# Redesigning a nanobody against a Nocardia PE domain-containing protein

The target is a PE domain-containing protein from Nocardia, possibly just one domain of it. The binding site lies on helices and is rich in acidic side chains, interspersed with arginines and some uncharged residues.

Target sequence: MPDNRHEPILPIPADLYRQTGRLYDRIIEFRDELNRIRSGHFDLADSPQSLAVDDLGEPIRPIDANSAALDALDKAEDQLGQVERAVDEARRFSGRLKLTDQADQQREGRLARQRRTERTR

Starting nanobody (VHH): EVQLVESGGGLVQPGGSLRLSCAASGFDFRVYAMAWFRQAPGKEREGVSGIRTYDGKTYYADSVKGRFTISSDNAKNTVYLQMNSLRPEDTAVYYCARIHSLFSVSTGYTPNVYWGKGTLVTVSS

This is the structural model for those sequences.
């Protein structure tokens, strides 16, 4: 018979669903933080005479640098929205999964054997 | 606290016009998009139009293109929906919404949307 001692210990689908839910919450937090940063750049746009640019790169006017930052942040917001939707879609299916009773019993047996092996002296 | 207050709904004959307003407060109007959704009796809420307040980019559902115009007055934190050439199938409760991106209007994906109370538009003879 084939030796199955190398079979991986399966994750519980409900745990993955919860992890994905925490990831979703972090994405929402990132979108809110992004909007706070964009608010700051909008404030700077209202006071362009307050801005200067260092001389470490290619020349650019301060107002153009600020506009370029806002353009990039707008693209980031759109991309984060796409990520949020994809993670939510994954959660819709992930939340329906569970291990069979047999797979769950096998998983518990593998964990018990692993604990005994790790406790040698 | 985010607040969205719609006004301008009412009864109008087919072919008529209405202008809806939504006064927004409690957030930075410049960093969100604003939208109109509608819900007809017995139907799911659907996206109508949206506007990105900071650059004026807009979205329109195919069923309203050419008849409805969304606009904003950023100094007043207010978004408008000008509805022309109204049809009986435009009858619905119209909701103002704060959204992150115009994608929410086109797909109906709205898990983080703040909603107004709605204003009823009835198009009938």

Numbering runs sequentially along each chain and follows no antibody scheme. Each round makes substitutions in the binding loops (CDRs) of the current lead, the best design so far. All structures and outcomes here are computed predictions, untested by experiment.

## Round 1: Tyr54→Leu/Pro111→Gln

Where Tyr54→Leu/Pro111→Gln is made, predicted affinity slips. In CDR2, Tyr54 rests against target Phe42 and hydrogen-bonds to target Asp74, while Pro111 in CDR3 only grazes target Tyr24 and Glu84. The variant has no reliable placement. Losing the tyrosine hydroxyl may matter, but this round cannot separate the substitutions.

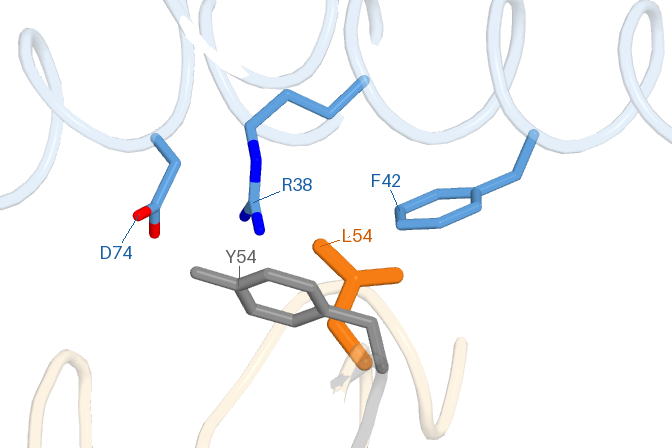
Tyr54→Leu overlaid on the earlier pose, with the old side chain gray, the new one orange, and target Arg38, Phe42 and Asp74 blue. Here and below, any dashes link polar atoms that lie close in one sampled model; a bond that most other predictions lack is treated as absent in the text.

## Round 2: Asp28→Pro

Introduce Asp28→Pro and you get a decline in predicted binding. Asp28 in CDR1 hydrogen-bonds to target Ser39. Proline's side chain cannot do that, and it also constrains the backbone. Either could contribute, though the variant's position is uncertain.

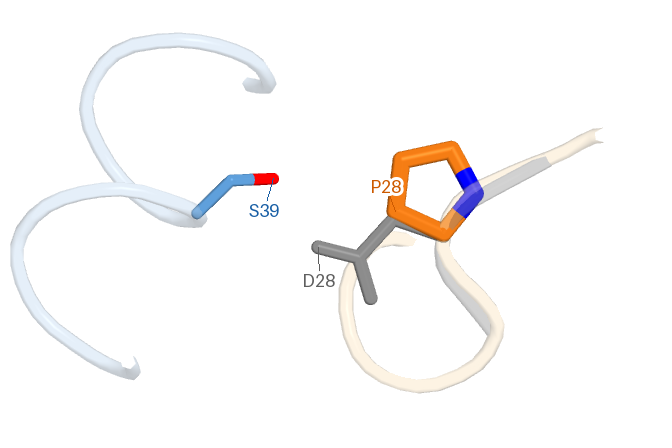
Asp28→Pro overlaid on the earlier pose, beside target Ser39.

## Round 3: Arg30→Tyr

Against the current lead, Arg30→Tyr is predicted to lose on binding. Arg30 in CDR1 lies against target Phe42 and forms salt bridges with target Asp43 and Asp46. No dependable complex emerges with tyrosine, which presumably suits this acidic patch less because it is uncharged. The starting design remains the lead.

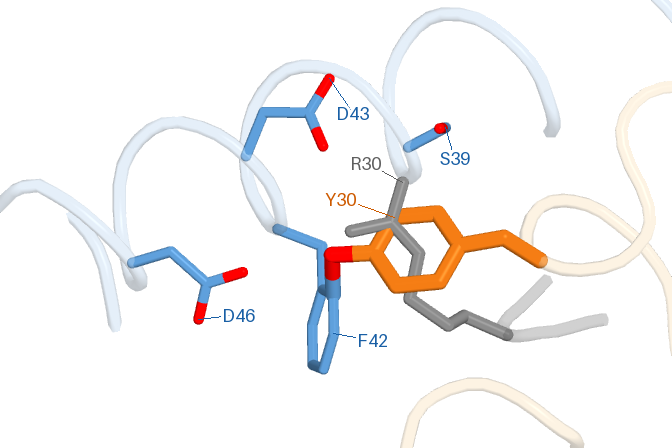
Arg30→Tyr with target Ser39, Phe42, Asp43 and Asp46.

## Round 4: Pro111→Arg

Pro111→Arg is a predicted gain for binding. Where proline only brushes target Tyr24 and Glu84, arginine reaches from CDR3 to form a salt bridge with target Asp88. A long, positive side chain appears to put an underused position to work. This variant becomes the current lead.

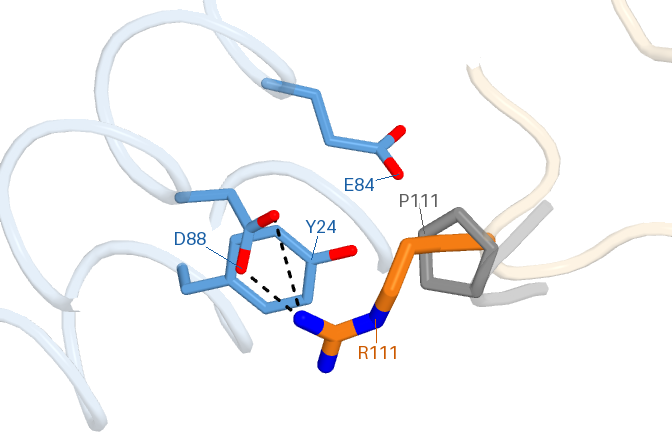
Pro111→Arg with target Tyr24, Glu84 and Asp88.

## Round 5: Asp28→Leu

With Asp28→Leu introduced, modelled affinity falls. Leucine is close to aspartate in size but cannot keep the hydrogen bond to target Ser39, and the binder's placement becomes unclear. Since proline also loses here, the missing polar group is the simplest shared explanation.

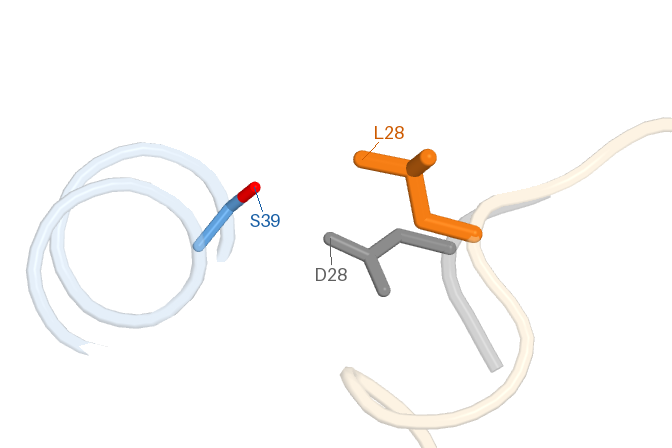
Asp28→Leu beside target Ser39.

## Round 6: Tyr109→Val

Where Tyr109→Val is made, computed affinity drops. Tyr109 in CDR3 hydrogen-bonds to target Tyr24 and Glu84 and lies across target Glu84, Arg85 and Asp88. The new contacts are unresolved, but valine has no hydroxyl and is probably too short to cover this surface.

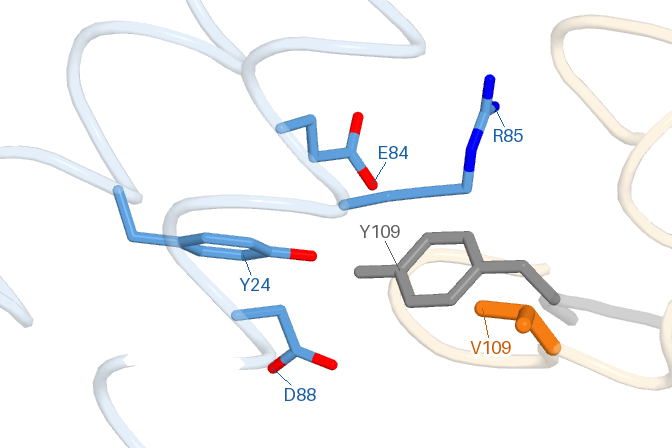
Tyr109→Val with target Tyr24, Glu84, Arg85 and Asp88.

## Round 7: Arg30→Tyr

Introduce Arg30→Tyr, now into the lead carrying Arg111, and you get a steep decline in predicted binding. Again the variant cannot be placed with confidence. The added salt bridge in CDR3 apparently does not make those to target Asp43 and Asp46 dispensable.

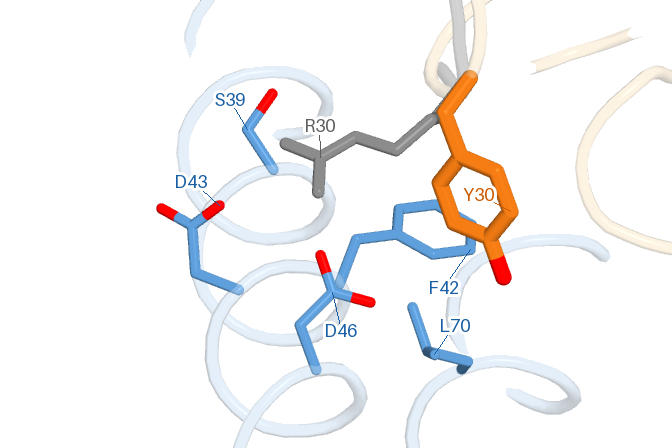
Arg30→Tyr overlaid on the earlier pose, with target Ser39, Phe42, Asp43, Asp46 and Leu70.

## Round 8: Tyr32→Glu

Against the current lead, Tyr32→Glu is expected to lose heavily on binding. Tyr32 in CDR1 makes only glancing contact with target Asn35, and the variant has no trustworthy pose, so the contacts do not explain the loss. The ring might support the loops, or the acidic site might repel glutamate.

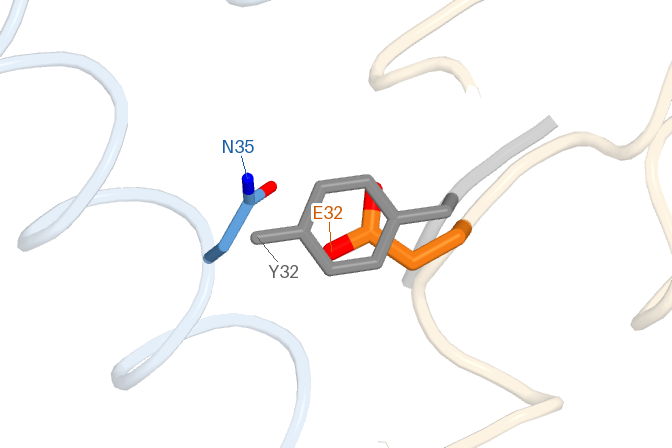
Tyr32→Glu beside target Asn35.

## Round 9: Phe103→Leu

Phe103→Leu is roughly binding-neutral in the prediction. Phe103 in CDR3 sits against target Gln82 and Arg85. Leucine keeps only the Gln82 contact, while binder Tyr32 settles against target Asn35. A smaller hydrophobic side chain seems adequate, but the current lead keeps Phe103.

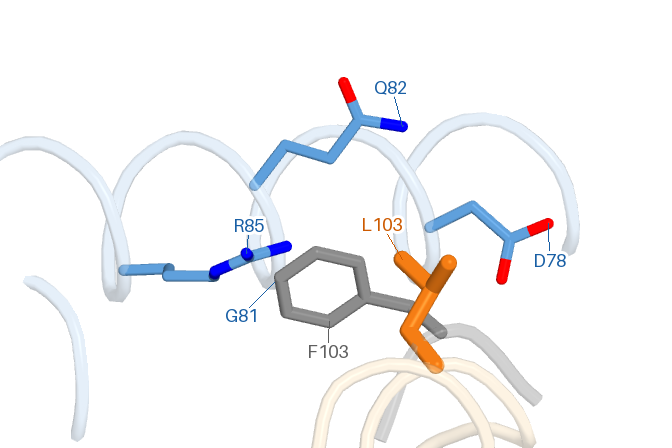
Phe103→Leu with target Asp78, Gly81, Gln82 and Arg85.

## Round 10: Arg111→Phe

With Arg111→Phe introduced, predicted affinity falls sharply. Phenylalanine cannot form the salt bridge to target Asp88, and no convincing complex emerges. Together with the earlier result against proline, this suggests that arginine contributes through its charge and polar tip more than its bulk.

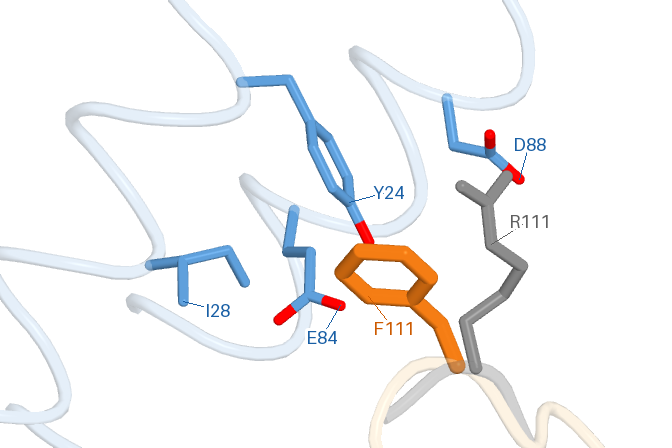
Arg111→Phe overlaid on the earlier pose, with target Tyr24, Ile28, Glu84 and Asp88.

## Round 11: His100→Tyr

Where His100→Tyr is made, modelled affinity climbs steeply. His100 in CDR3 contacts target Arg31 and Glu77. Tyrosine gives up the Glu77 contact, stays against Arg31 and adds a hydrogen bond to target Asp32. Its longer reach probably lets the ring pack while the hydroxyl meets the carboxylate. Tyr100 joins Arg111 in the current lead.

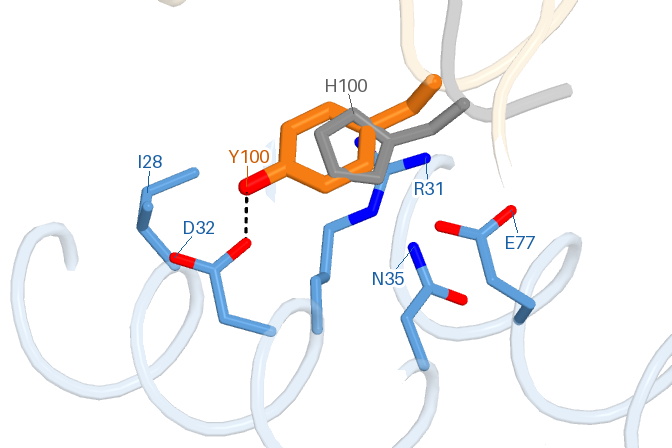
His100→Tyr with target Ile28, Arg31, Asp32, Asn35 and Glu77.

## Round 12: Tyr100→Lys/Phe103→Tyr

Introduce Tyr100→Lys/Phe103→Tyr and you get a large decline in computed binding. Lys100 still touches target Arg31, adds target Glu77 and replaces the hydrogen bond to target Asp32 with a salt bridge. Tyr103 keeps target Arg85 and adds target Gly81 and Gln82. Elsewhere, binder Ser101 and Tyr109 gain contacts with target Asp78 and Glu84, respectively, while binder Val31 and Asn112 lose packing against target Arg38 and Ile28.

New contacts thus need not mean a better design. Lysine beside target Arg31 may carry an electrostatic cost, but neither substitution is tested alone.

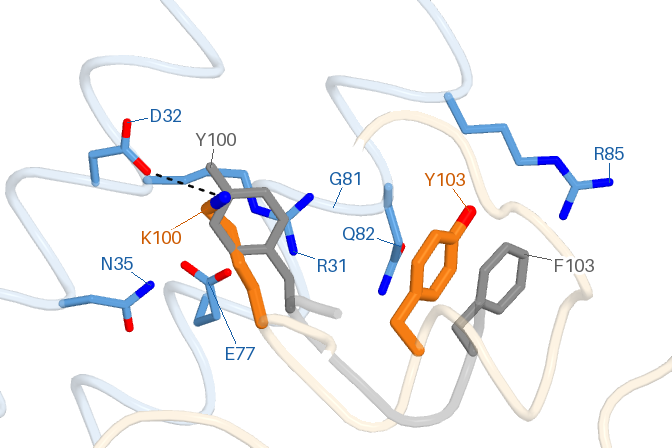
Tyr100→Lys/Phe103→Tyr with target Arg31, Asp32, Glu77, Gly81, Gln82 and Arg85.

## Round 13: Arg30→Lys/Tyr54→Phe

Against the current lead, Arg30→Lys/Tyr54→Phe loses by a wide margin on predicted binding. Both changes look conservative, yet the pose becomes uncertain. Lysine keeps the charge but lacks the broad guanidinium group that arginine offers target Asp43 and Asp46. Phenylalanine keeps the ring but cannot hydrogen-bond to target Asp74. Either or both could be responsible.

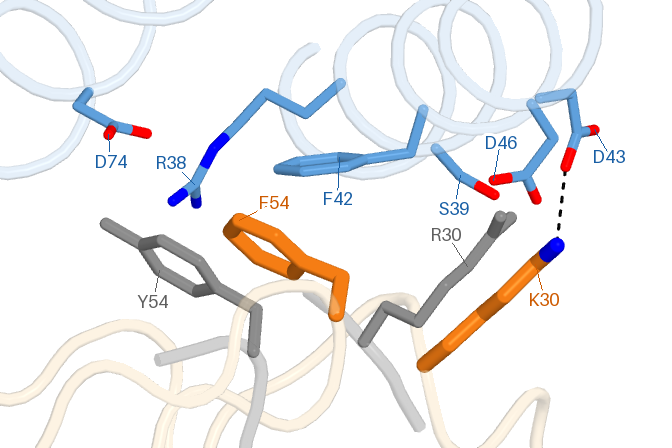
Arg30→Lys/Tyr54→Phe with target Phe42, Asp43, Asp46 and Asp74.

## Round 14: Tyr54→Leu

Tyr54→Leu is a large loss for modelled binding. Now tested alone, it removes both the ring against target Phe42 and the hydroxyl bonded to target Asp74, leaving no reliable placement. The tyrosine appears important, though which feature matters more remains open.

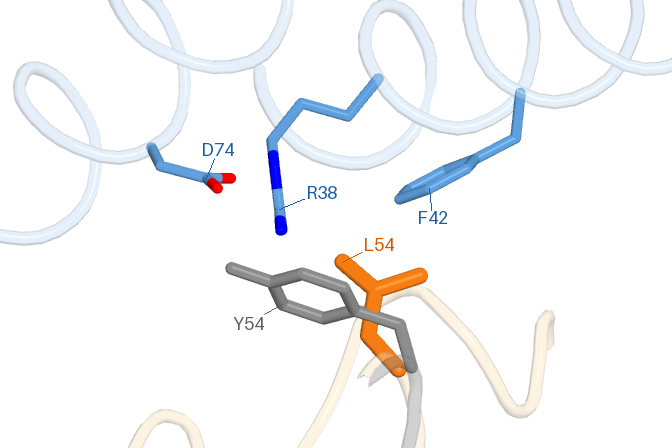
Tyr54→Leu overlaid on the earlier pose, with target Arg38, Phe42 and Asp74.

## Round 15: Tyr109→Asp

With Tyr109→Asp introduced, expected affinity plunges. In this lead, Tyr109 hydrogen-bonds to target Glu84 and Asp88 and rests on target Arg85 and Asp88. Aspartate makes no lasting contact. Binder Arg111 is no longer near the like charge of target Arg91, but any relief is outweighed. As with valine, short reach is a plausible cause, perhaps compounded by repulsion from the target's acids.

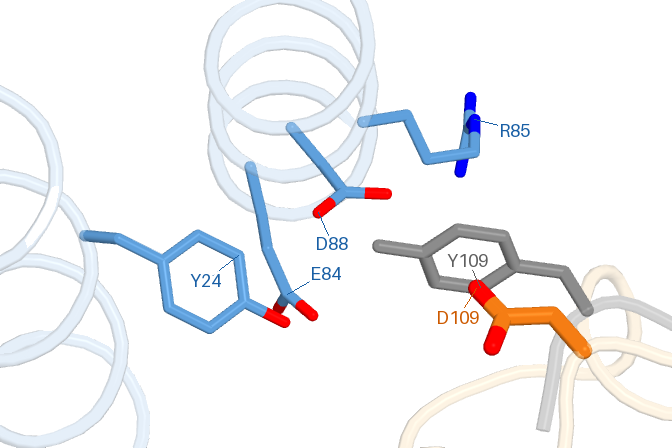
Tyr109→Asp with target Tyr24, Glu84, Arg85 and Asp88.

## Round 16: Arg30→Tyr/Asn112→Leu

Where Arg30→Tyr/Asn112→Leu is made, predicted affinity drops sharply. The variant, whose pose is unresolved, lacks both the charge that pairs with target Asp43 and Asp46 and the CDR3 amide that hydrogen-bonds to target Tyr24 and Glu84. Because Arg30→Tyr already loses alone, this says little about binder Asn112.

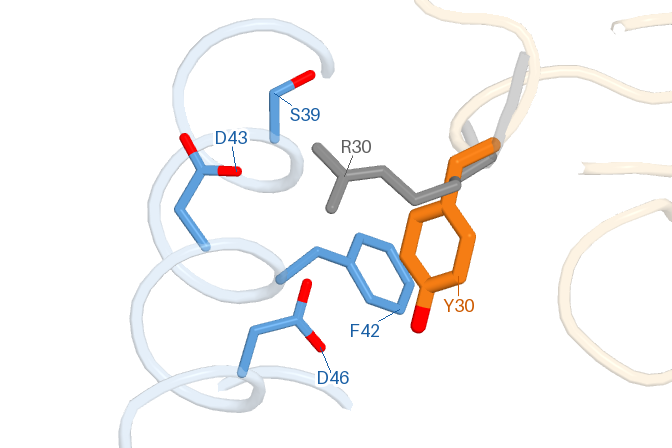
Arg30→Tyr overlaid on the earlier pose, with target Ser39, Phe42, Asp43 and Asp46.

## Round 17: Ile99→Gly/Ser101→Asp

Introduce Ile99→Gly/Ser101→Asp and you get an improvement in predicted binding. Neither original CDR3 residue contacts the target consistently, nor does Gly99. Asp101, however, forms salt bridges with target Arg31 and Arg85 despite lying near target Glu77, and binder Arg52 regains its salt bridge to target Asp74. The charge pairing is a plausible cause, but glycine may also help the loop adjust, so the credit belongs to the pair. Both are carried forward.

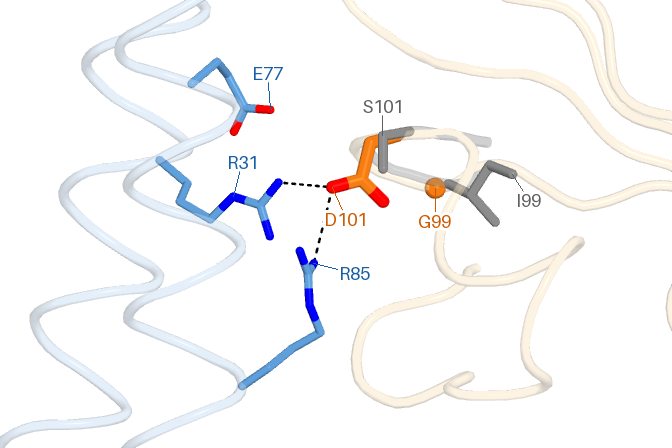
Ile99→Gly/Ser101→Asp with target Arg31, Glu77 and Arg85.

## The resulting design

The best design carries Ile99→Gly/His100→Tyr/Ser101→Asp/Pro111→Arg. It is predicted to bind far better than the starting nanobody, with a confidently modelled interface.

Final sequence: EVQLVESGGGLVQPGGSLRLSCAASGFDFRVYAMAWFRQAPGKEREGVSGIRTYDGKTYYADSVKGRFTISSDNAKNTVYLQMNSLRPEDTAVYYCARGYDLFSVSTGYTRNVYWGKGTLVTVSS

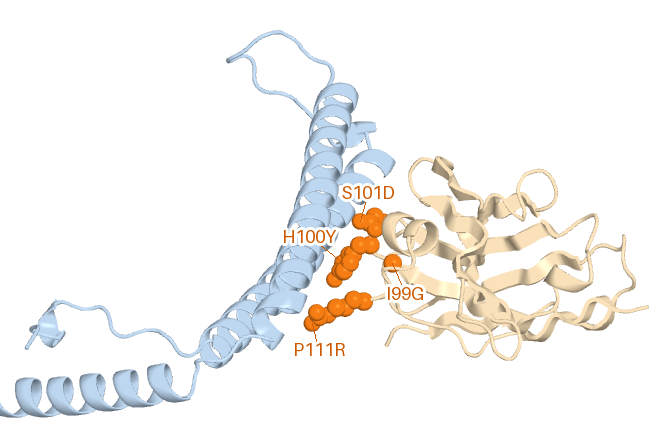
The final complex, with the target pale blue, the binder pale orange and the side chains that differ from the start as orange spheres.

## What this target wants from a binder

The predictions favor charges matched to local patches. Binder Arg30 pairs with target Asp43 and Asp46, binder Arg52 with target Asp74, and binder Arg111 with target Asp88. Even this acidic site accommodates binder Asp101, introduced together with Gly99, beside target Arg31 and Arg85.

They also favor tyrosines at binder positions 54, 100 and 109, where each ring packs while its hydroxyl reaches a target carboxylate. Polar Asp28 and Asn112 on the binder supply further hydrogen bonds, and its position 103 accepts either phenylalanine or leucine.

On the binder, the predictions argue against nonpolar replacements for Asp28, aromatics in place of Arg30 or Arg111, short side chains in place of Tyr54 or Tyr109, and glutamate in place of Tyr32, however peripheral that residue looks.